Side-chain replacements in a minibinder against a DUF4440 protein

The target is a DUF4440 domain-containing protein from Actinomycetes, and the sequence used here may be just one domain of it. Its site combines a proline-rich loop, the face of a neighbouring helix and a stretch of strand.

Target sequence: MPINDAKSLHAAWAERFNAKDLDGMLELFEQDAVFVPQPGAPTTGGETRQALSGFLELGLPINLEVRHLYLAGDVALAVADWSIAGTAADGSQVDMAGTTADVLRRGNDGWKFAIDNPLGTA

Starting binder, 75 residues: VGVYERFAEALKRRIRRRAERAGIPEEEYEPVFEAIDSASSSPVAFFRFAQLAWRLFRESGGDMREALEELARLR

Co-folded model of the target and the binder:
């Protein structure tokens, strides 16, 4: 289902992450979207899939809330807070959090991430 | 070799750059690089270490030496 409101994109993505739906998460990225799992190390395509699969290996849900969204026509800048906490599948304790700097874009198939940058201030 | 090696190198590059700006000699941050390499063995280990490193750098303000010492102990 297309995302028709820019403010809804993050919640839709978090729902898919929490369902461990990697393909569904990637459907909310533009074909040429850039993901930045590590500052200074952007990914596209297959590397993005590999990095997202790594986050899913934590086996823990994400909490993701939009703090600010600035809409300029078919483009939006989003600042969202996220956290992942608990006991990972390997028994280790996880307490991760960050604030994104994301670019969303409206296309023919609704709003999608053009840039997903989870550690935007780092 | 894969995407996590590239992520590890990006993290090390940022650490080296910040340590050099703070006047910290390589022998003081080299153990952190060894810890990053160890953490690169799994996505869970790597993302835990990387997230902690970025948090400590943000919170240290300019006390890069203290942040690096903490990271070196967390292996």
């Amino acid at each position: 289902m297309p995302i028709n409101d820019a403010k809804s994109l993050h919640a839709a993505w978090a729902e898919r992450f929490n369902a461990k739906d990697l393909d569904g998460m990637l459907e909310l990225f533009e074909q040429d979207a850039v993901f930045v799992p590590q500052p200074g190390a952007p990914t596209t395509g297959g590397e993005t899939r590999q990095a997202l699969s790594g986050f899913l290996e934590l086996g823990l849900p994400i909490n993701l809330e939009v703090r600010h969204l600035y809409l300029a026509g078919d483009v939006a800048l989003a600042v969202a807070d996220w956290s992942i906490a608990g006991t990972a599948a390997d028994g280790s304790q996880v307490d991760m959090a960050g604030t994104t700097a994301d670019v969303l874009r409206r296309g023919n198939d609704g709003w999608k991430f053009a840039i997903d940058n989870p550690l935007g201030t780092a | 070799v894969g995407v996590y090696e590239r992520f590890a190198e990006a993290l090390k590059r940022r650490i080296r750059r910040r340590a050099e700006r703070a006047g910290i000699p390589e022998e003081e941050y080299e153990p952190v690089f060894e810890a990053i390499d160890s953490a690169s063995s799994s996505p869970v280990a790597f993302f835990r270490f990387a997230q902690l490193a970025w948090r400590l750098f943000r919170e240290s303000g300019g006390d890069m030496r203290e942040a690096l010492e903490e990271l070196a102990r967390l292996r």

On the target, the loop runs from Pro37 to Thr43, the helical face from Glu47 to Leu58, and the strand from Ser92 to Ala97, with Leu119 and Ala122 close by. The binder meets this surface with its first and third helices.

Structures and outcomes alike are computed, so each ranking reflects a predicted interface rather than a lab measurement. Each mutant is made from, and compared with, the best design so far, called the baseline.

1. Arg6Asn replaces an arginine in the binder's first helix that forms a salt bridge with target Glu47 and a hydrogen bond to the backbone of target Pro42. The mutant ranks lower and is dropped. Asn6 only grazes target Ala41 and Glu47, and binder Trp54 loses contact with target Ala122. A short, neutral amide probably lacks both the reach and the charge to stand in for arginine.

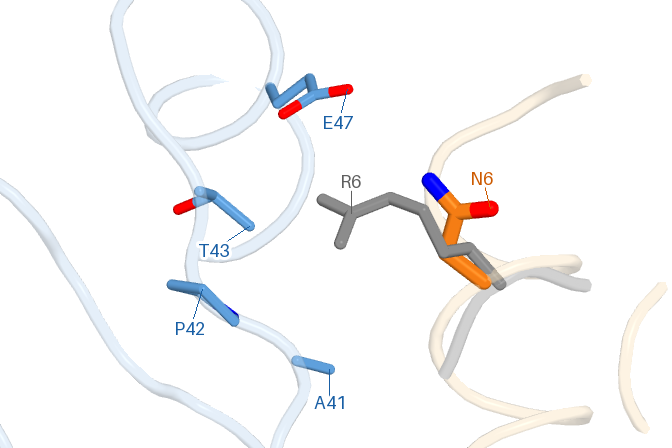
Arg6Asn beside target Ala41, Pro42, Thr43 and Glu47, with the old side chain gray, the new one orange and target residues blue. The close-ups each come from a single predicted structure, whose polar contacts are dashed; the discussion ignores those that don't recur across predictions.

2. Phe7Ala and Phe47Tyr come together. Binder Phe7 rests against target Pro37, Gln38, Ala41, Thr43 and Ala51, while Phe47, in the third helix, lies on target Pro37, Gly54 and Phe55. The pair ranks about level with the baseline, and neither is kept. Ala7 retains only target Gln38, and binder Val3 leaves target Glu47. Tyr47 keeps the old contacts, adds target Met96 and hydrogen-bonds to the backbone of target Ala51. A gain may be offsetting a loss, but the two effects cannot be separated.

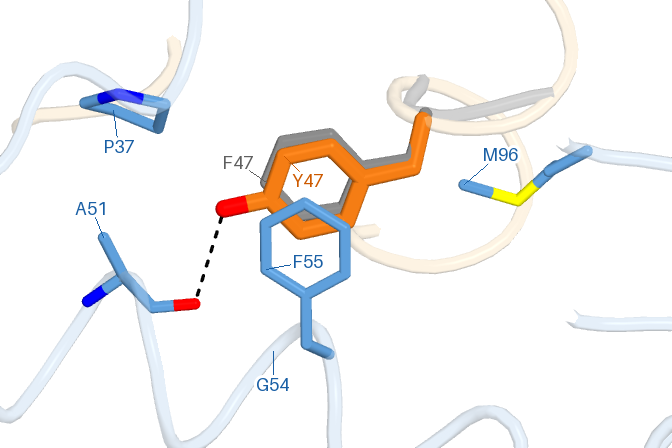
Phe47Tyr with target Pro37, Ala51, Gly54, Phe55 and Met96.

3. Phe47Ala puts a methyl group in place of the binder ring that meets target Pro37, Gly54 and Phe55. It scores below the baseline. The mutant cannot be placed on the target with confidence, so its contacts are unknown. Presumably alanine is too small to cover this nonpolar patch.

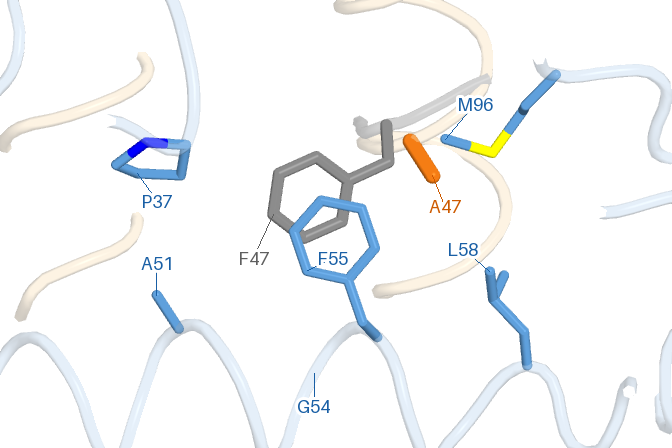
Phe47Ala among target Pro37, Gly54, Phe55, Leu58 and Met96.

4. Arg6Glu reverses the charge of the binder residue that bonds to target Glu47 and the Pro42 backbone. This mutant ranks lower. Its modelled position is too uncertain to read contacts from, but the chemistry suggests a reason: a carboxylate would repel target Glu47 and has no hydrogen to donate to a backbone carbonyl.

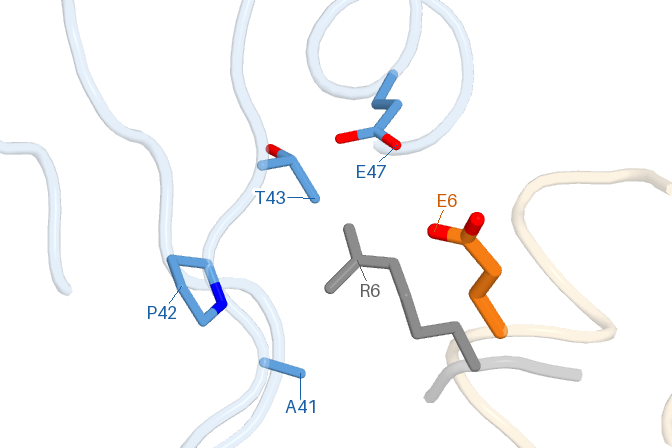
Arg6Glu next to target Ala41, Pro42, Thr43 and Glu47.

5. Ala10Val enlarges a first-helix residue that skims the target loop from Gln38 to Ala41. The ranking is essentially unchanged, so alanine stays. Val10 settles against target Gly40 and Ala41, and a backbone hydrogen bond appears between binder Phe7 and target Gln38. Extra contact with the loop apparently does not guarantee a better design.

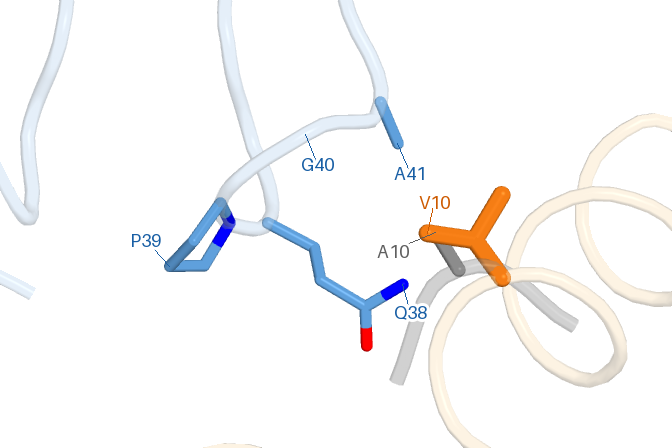
Ala10Val alongside target Gln38, Pro39, Gly40 and Ala41.

6. Phe7Met changes the first-helix ring that touches target Pro37, Gln38, Ala41, Thr43 and Ala51. The replacement is predicted to strengthen binding, and the mutant becomes the baseline. Met7 keeps only target Pro37, Gln38 and Ala41, while binder Ala10 now rests on target Gly40. A flexible nonpolar chain may follow the loop's shape more comfortably than a rigid ring, even though it touches less of the target.

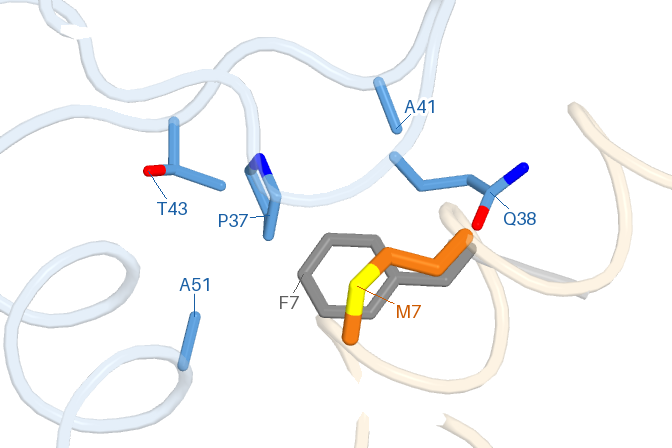
Phe7Met with target Pro37, Gln38, Ala41, Thr43 and Ala51.

7. Arg13Asn alters a first-helix residue in only glancing contact with target Gly40. The mutant scores about the same as the baseline and is not adopted. Asn13 finds no lasting partner, and binder Gln51 loses its hydrogen bond to the backbone of target Ala97. Position 13 seems too peripheral to matter much.

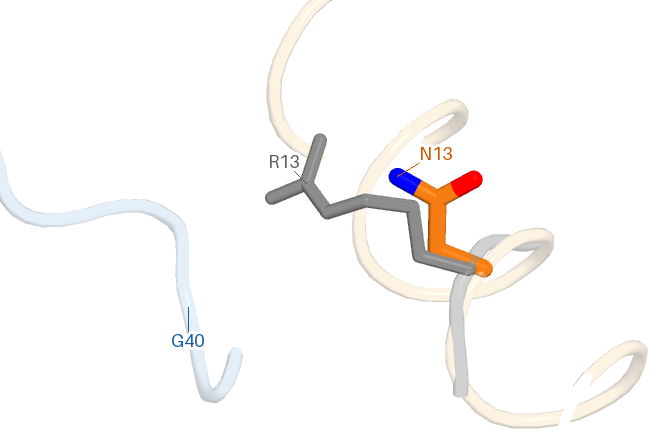
Arg13Asn near target Gly40.

8. Tyr4His swaps a first-helix tyrosine that lightly brushes target Gln50, Ala51 and Gly54. It ranks lower, and tyrosine stays. His4 just reaches target Gln50, and binder Met7 loses target Ala41. Further along the helix, binder Leu11 meets target Gln38, Arg13 hydrogen-bonds to the backbone of target Gly40, and Arg14 meets target Pro39. The helix may have shifted, but these contacts do not clearly explain the drop.

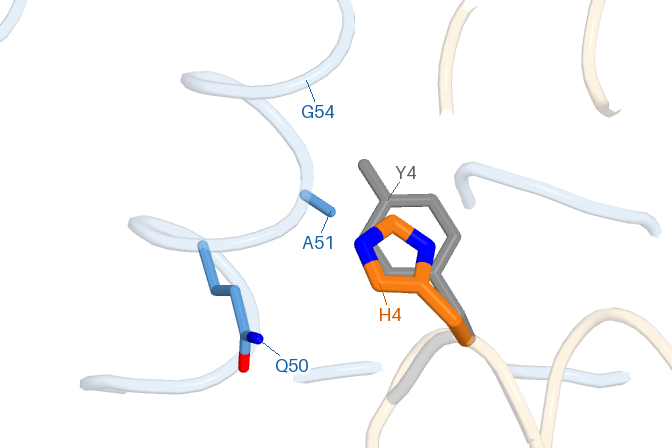
Tyr4His beside target Gln50, Ala51 and Gly54.

9. Phe47Leu replaces the third-helix ring that, in this baseline, contacts target Pro37, Gly54, Phe55 and Met96. The mutant scores above the baseline and takes its place. Leu47 keeps target Phe55 and Met96, and binder Tyr4 now sits against target Ala51 and hydrogen-bonds to its backbone. Binder Met7 and Ala10 give up target Ala41 and Gly40, respectively. Leucine plausibly preserves the nonpolar contact while leaving room for Tyr4 to approach the target helix.

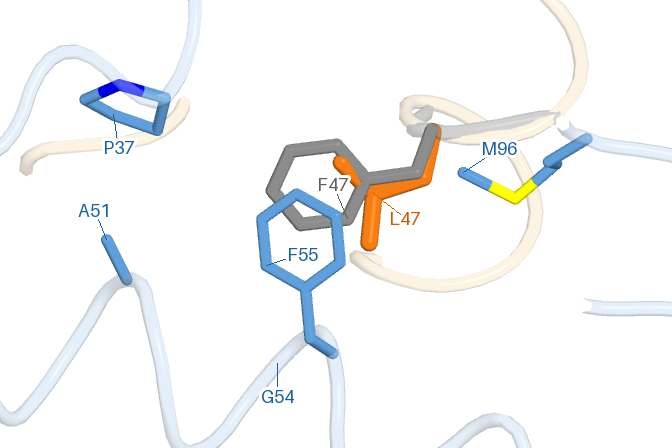
Phe47Leu among target Pro37, Ala51, Gly54, Phe55 and Met96.

10. Arg14Glu and Trp54Arg are made together. Binder Arg14, in the first helix, skims target Pro39 and Ala122. Trp54, in the third, hydrogen-bonds to target Gln38 and lies against it and target Pro39, Leu119 and Ala122. The double mutant ranks higher, so both replacements carry forward. Glu14 grazes target Gln38 and Pro39, and Arg54 retains only target Leu119, so the contacts do not explain the gain. Arginine might suit the target's overall negative charge, but neither replacement can be credited alone.

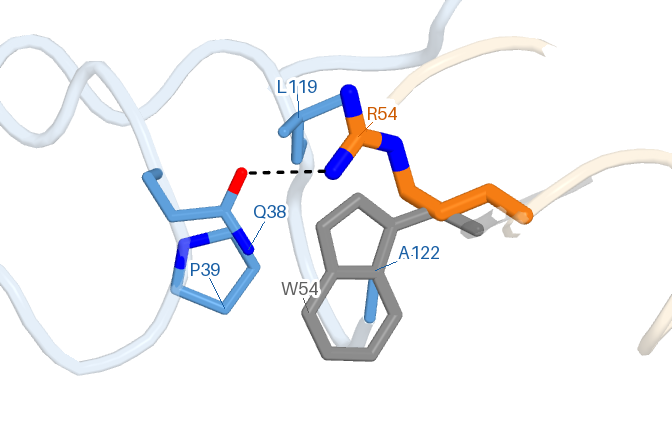
Trp54Arg with target Gln38, Pro39, Leu119 and Ala122.

11. Ser60Thr adds a methyl group to a third-helix residue with no consistent target contact. The ranking holds about steady, and serine is retained. Thr60 also stays clear of the target, which is probably why this conservative change makes so little difference.

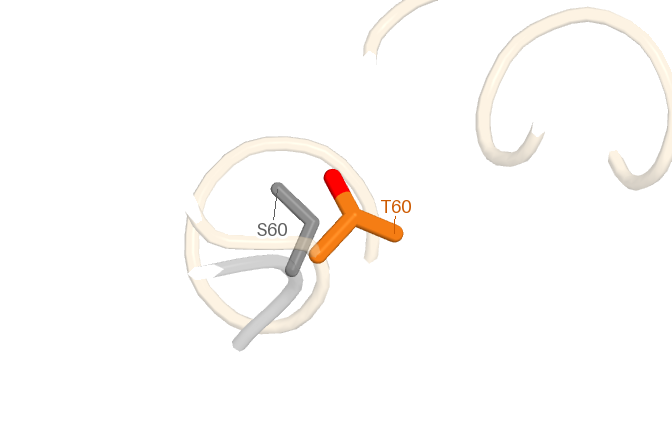
Ser60Thr, with no target residue near enough to be drawn.

12. Leu47Glu puts an acid where the binder's leucine meets target Phe55 and Met96. The mutant scores far below the baseline. The new glutamate still lies against both residues, but binder Tyr4 loses its hydrogen bond and its packing against target Ala51 and Gly54. The likely cost is stripping water from a charged group and setting it among nonpolar side chains that cannot compensate. Touching the same residues is of little use when the chemistry is mismatched.

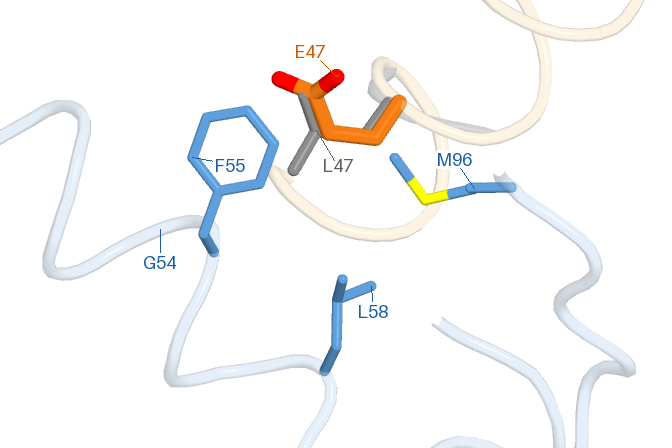
Leu47Glu against target Gly54, Phe55, Leu58 and Met96.

13. Tyr4Gln replaces the binder tyrosine that now lies on target Ala51 and Gly54 and hydrogen-bonds to the Ala51 backbone. It ranks roughly even with the baseline, which is left as it is. Gln4 makes no persistent contact, and binder Val3 loses target Ala51. The tyrosine's contacts therefore look dispensable, and their loss is unlikely to be the main reason for the fall in mutant 12.

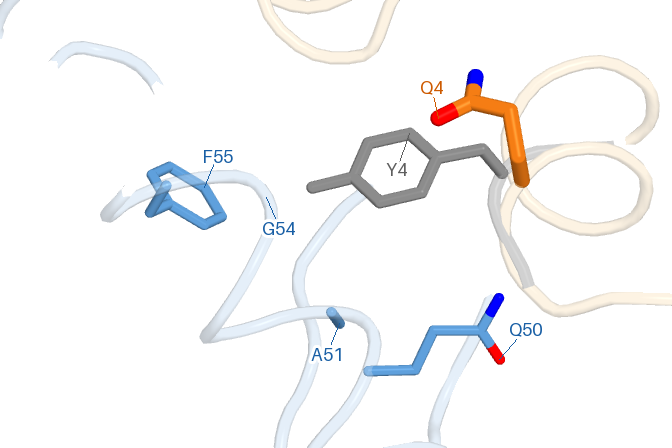
Tyr4Gln near target Gln50, Ala51, Gly54 and Phe55.

14. Arg6Gly removes the binder side chain that links to target Glu47 and the Pro42 backbone. This is predicted to weaken binding, and arginine stays. Gly6 has only a faint contact with target Ala41, and binder Tyr4 comes away from target Ala51 and Gly54. Loss of arginine's polar bonds is the simplest explanation for all three replacements here, although glycine may also loosen the helix.

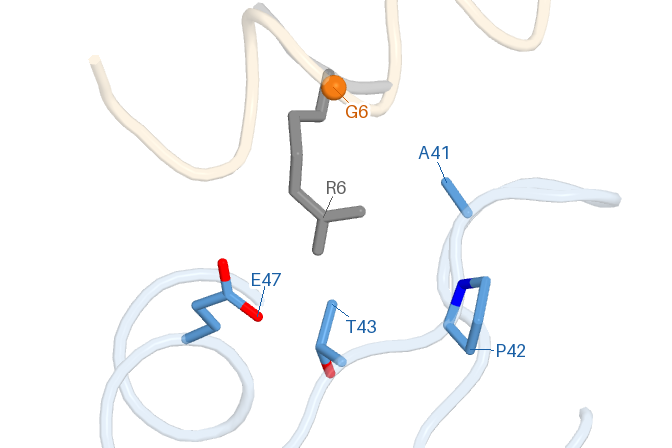
Arg6Gly beside target Ala41, Pro42, Thr43 and Glu47.

15. Met7Ser is paired with Leu47Phe. In the baseline, binder Met7 contacts target Pro37 and Gln38, and Leu47 contacts target Phe55 and Met96. The mutant ranks far lower and is discarded. Ser7 keeps only target Gln38, while Phe47 touches the same residues as leucine. Binder Tyr4 loses its hold on target Ala51 and Gly54, and Arg54 gains target Pro39. Mutant 9 suggests that restoring the ring is part of the cost, and a small polar serine probably suits the target proline poorly, but their shares are unknown.

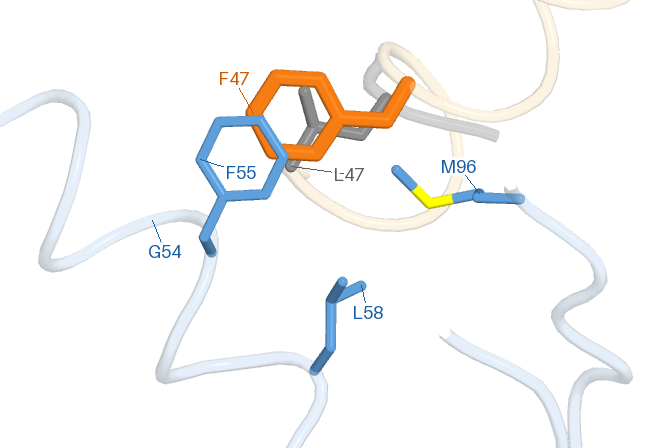
Leu47Phe with target Gly54, Phe55, Leu58 and Met96.

16. Arg13Thr shortens the binder side chain that just reaches target Gly40. It scores on a par with the baseline and is not carried forward. Like asparagine before it, Thr13 has no stable target contact, supporting the idea that this position contributes little.

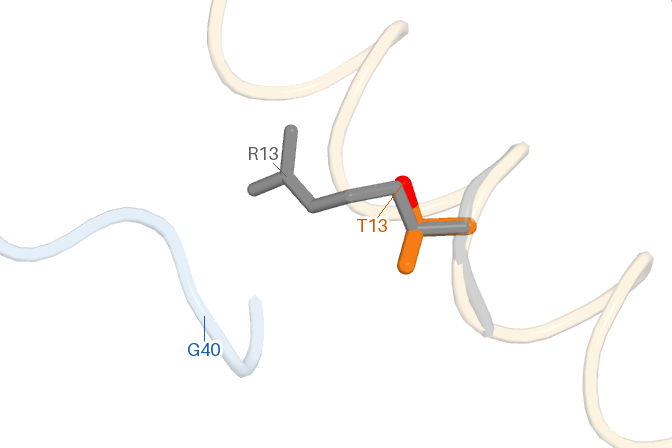
Arg13Thr near target Gly40.

17. Arg54His changes the third-helix residue that leans on target Leu119. There is no appreciable change in rank, so arginine remains. His54 touches target Leu119 and Ala122, and binder Leu11 picks up target Gln38. Since histidine is mostly neutral, a full positive charge seems unnecessary here, which argues against a simple charge explanation for mutant 10.

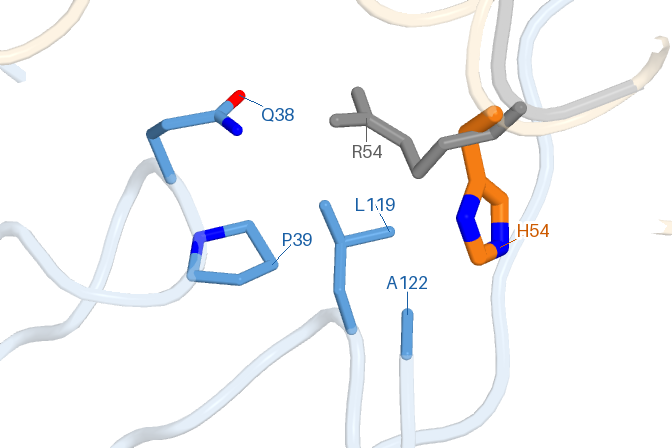
Arg54His alongside target Gln38, Pro39, Leu119 and Ala122.

18. Gly2Lys and Arg55Lys are combined. Binder Gly2, in the loop before the first helix, has no regular target partner, and Arg55, in the third helix, brushes target Asp95. The mutant ranks about equal to the baseline, and neither replacement is kept. Neither lysine engages the target steadily, suggesting that a positive charge does little without a partner in reach.

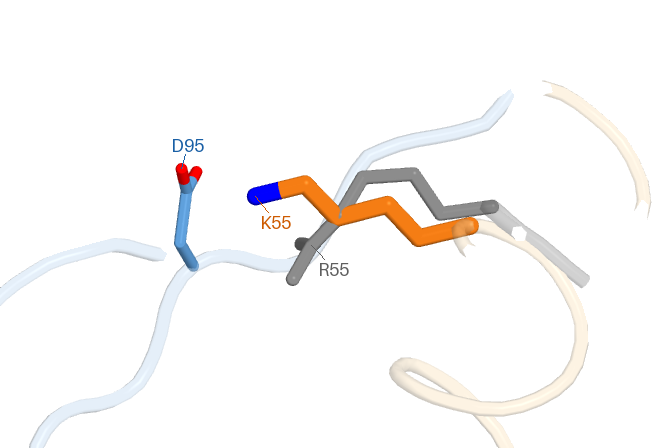
Arg55Lys near target Asp95.

The best design overall is mutant 10, which carries Phe7Met, Arg14Glu, Phe47Leu and Trp54Arg. It ranks far higher than the starting binder, and its interface is predicted with confidence.

Final binder: VGVYERMAEALKREIRRRAERAGIPEEEYEPVFEAIDSASSSPVAFLRFAQLARRLFRESGGDMREALEELARLR

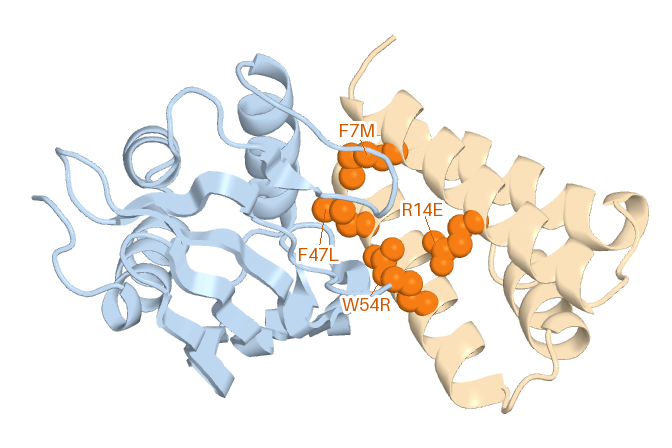
The whole final complex, with the target pale blue, the binder pale orange and side chains that differ from the start as orange spheres.

So what does this target want? The predictions favor a medium-sized nonpolar side chain at binder position 47, against target Phe55 and Met96. Leucine ranks above phenylalanine, alanine below phenylalanine, and glutamate far below leucine. At binder position 6 they favor arginine, which reaches both target Glu47 and the Pro42 backbone. At position 7 they prefer flexible methionine to phenylalanine against target Pro37 and Gln38. Glu14 and Arg54 are favored as a pair, with histidine doing about as well at 54.

The rest of the modelled interface includes binder Val3, Pro43 and Val44 on the target helix. Binder Arg48 and Gln51 lie along the strand, hydrogen-bonding to the backbones of target Gln93 and Ala97, respectively. None of these is replaced in any mutant, so their preferences remain untested. Binder position 4 is ambiguous, tolerating glutamine in one baseline but not histidine in an earlier one. The replacements tried at 2, 10, 13, 55 and 60 make little difference.

The predictions argue most clearly against an acidic or very small residue at binder position 47, against giving up Arg6, and against combining serine at 7 with phenylalanine at 47. Throughout, they favor side chains whose shape and polarity match the local surface over those that simply make more contacts.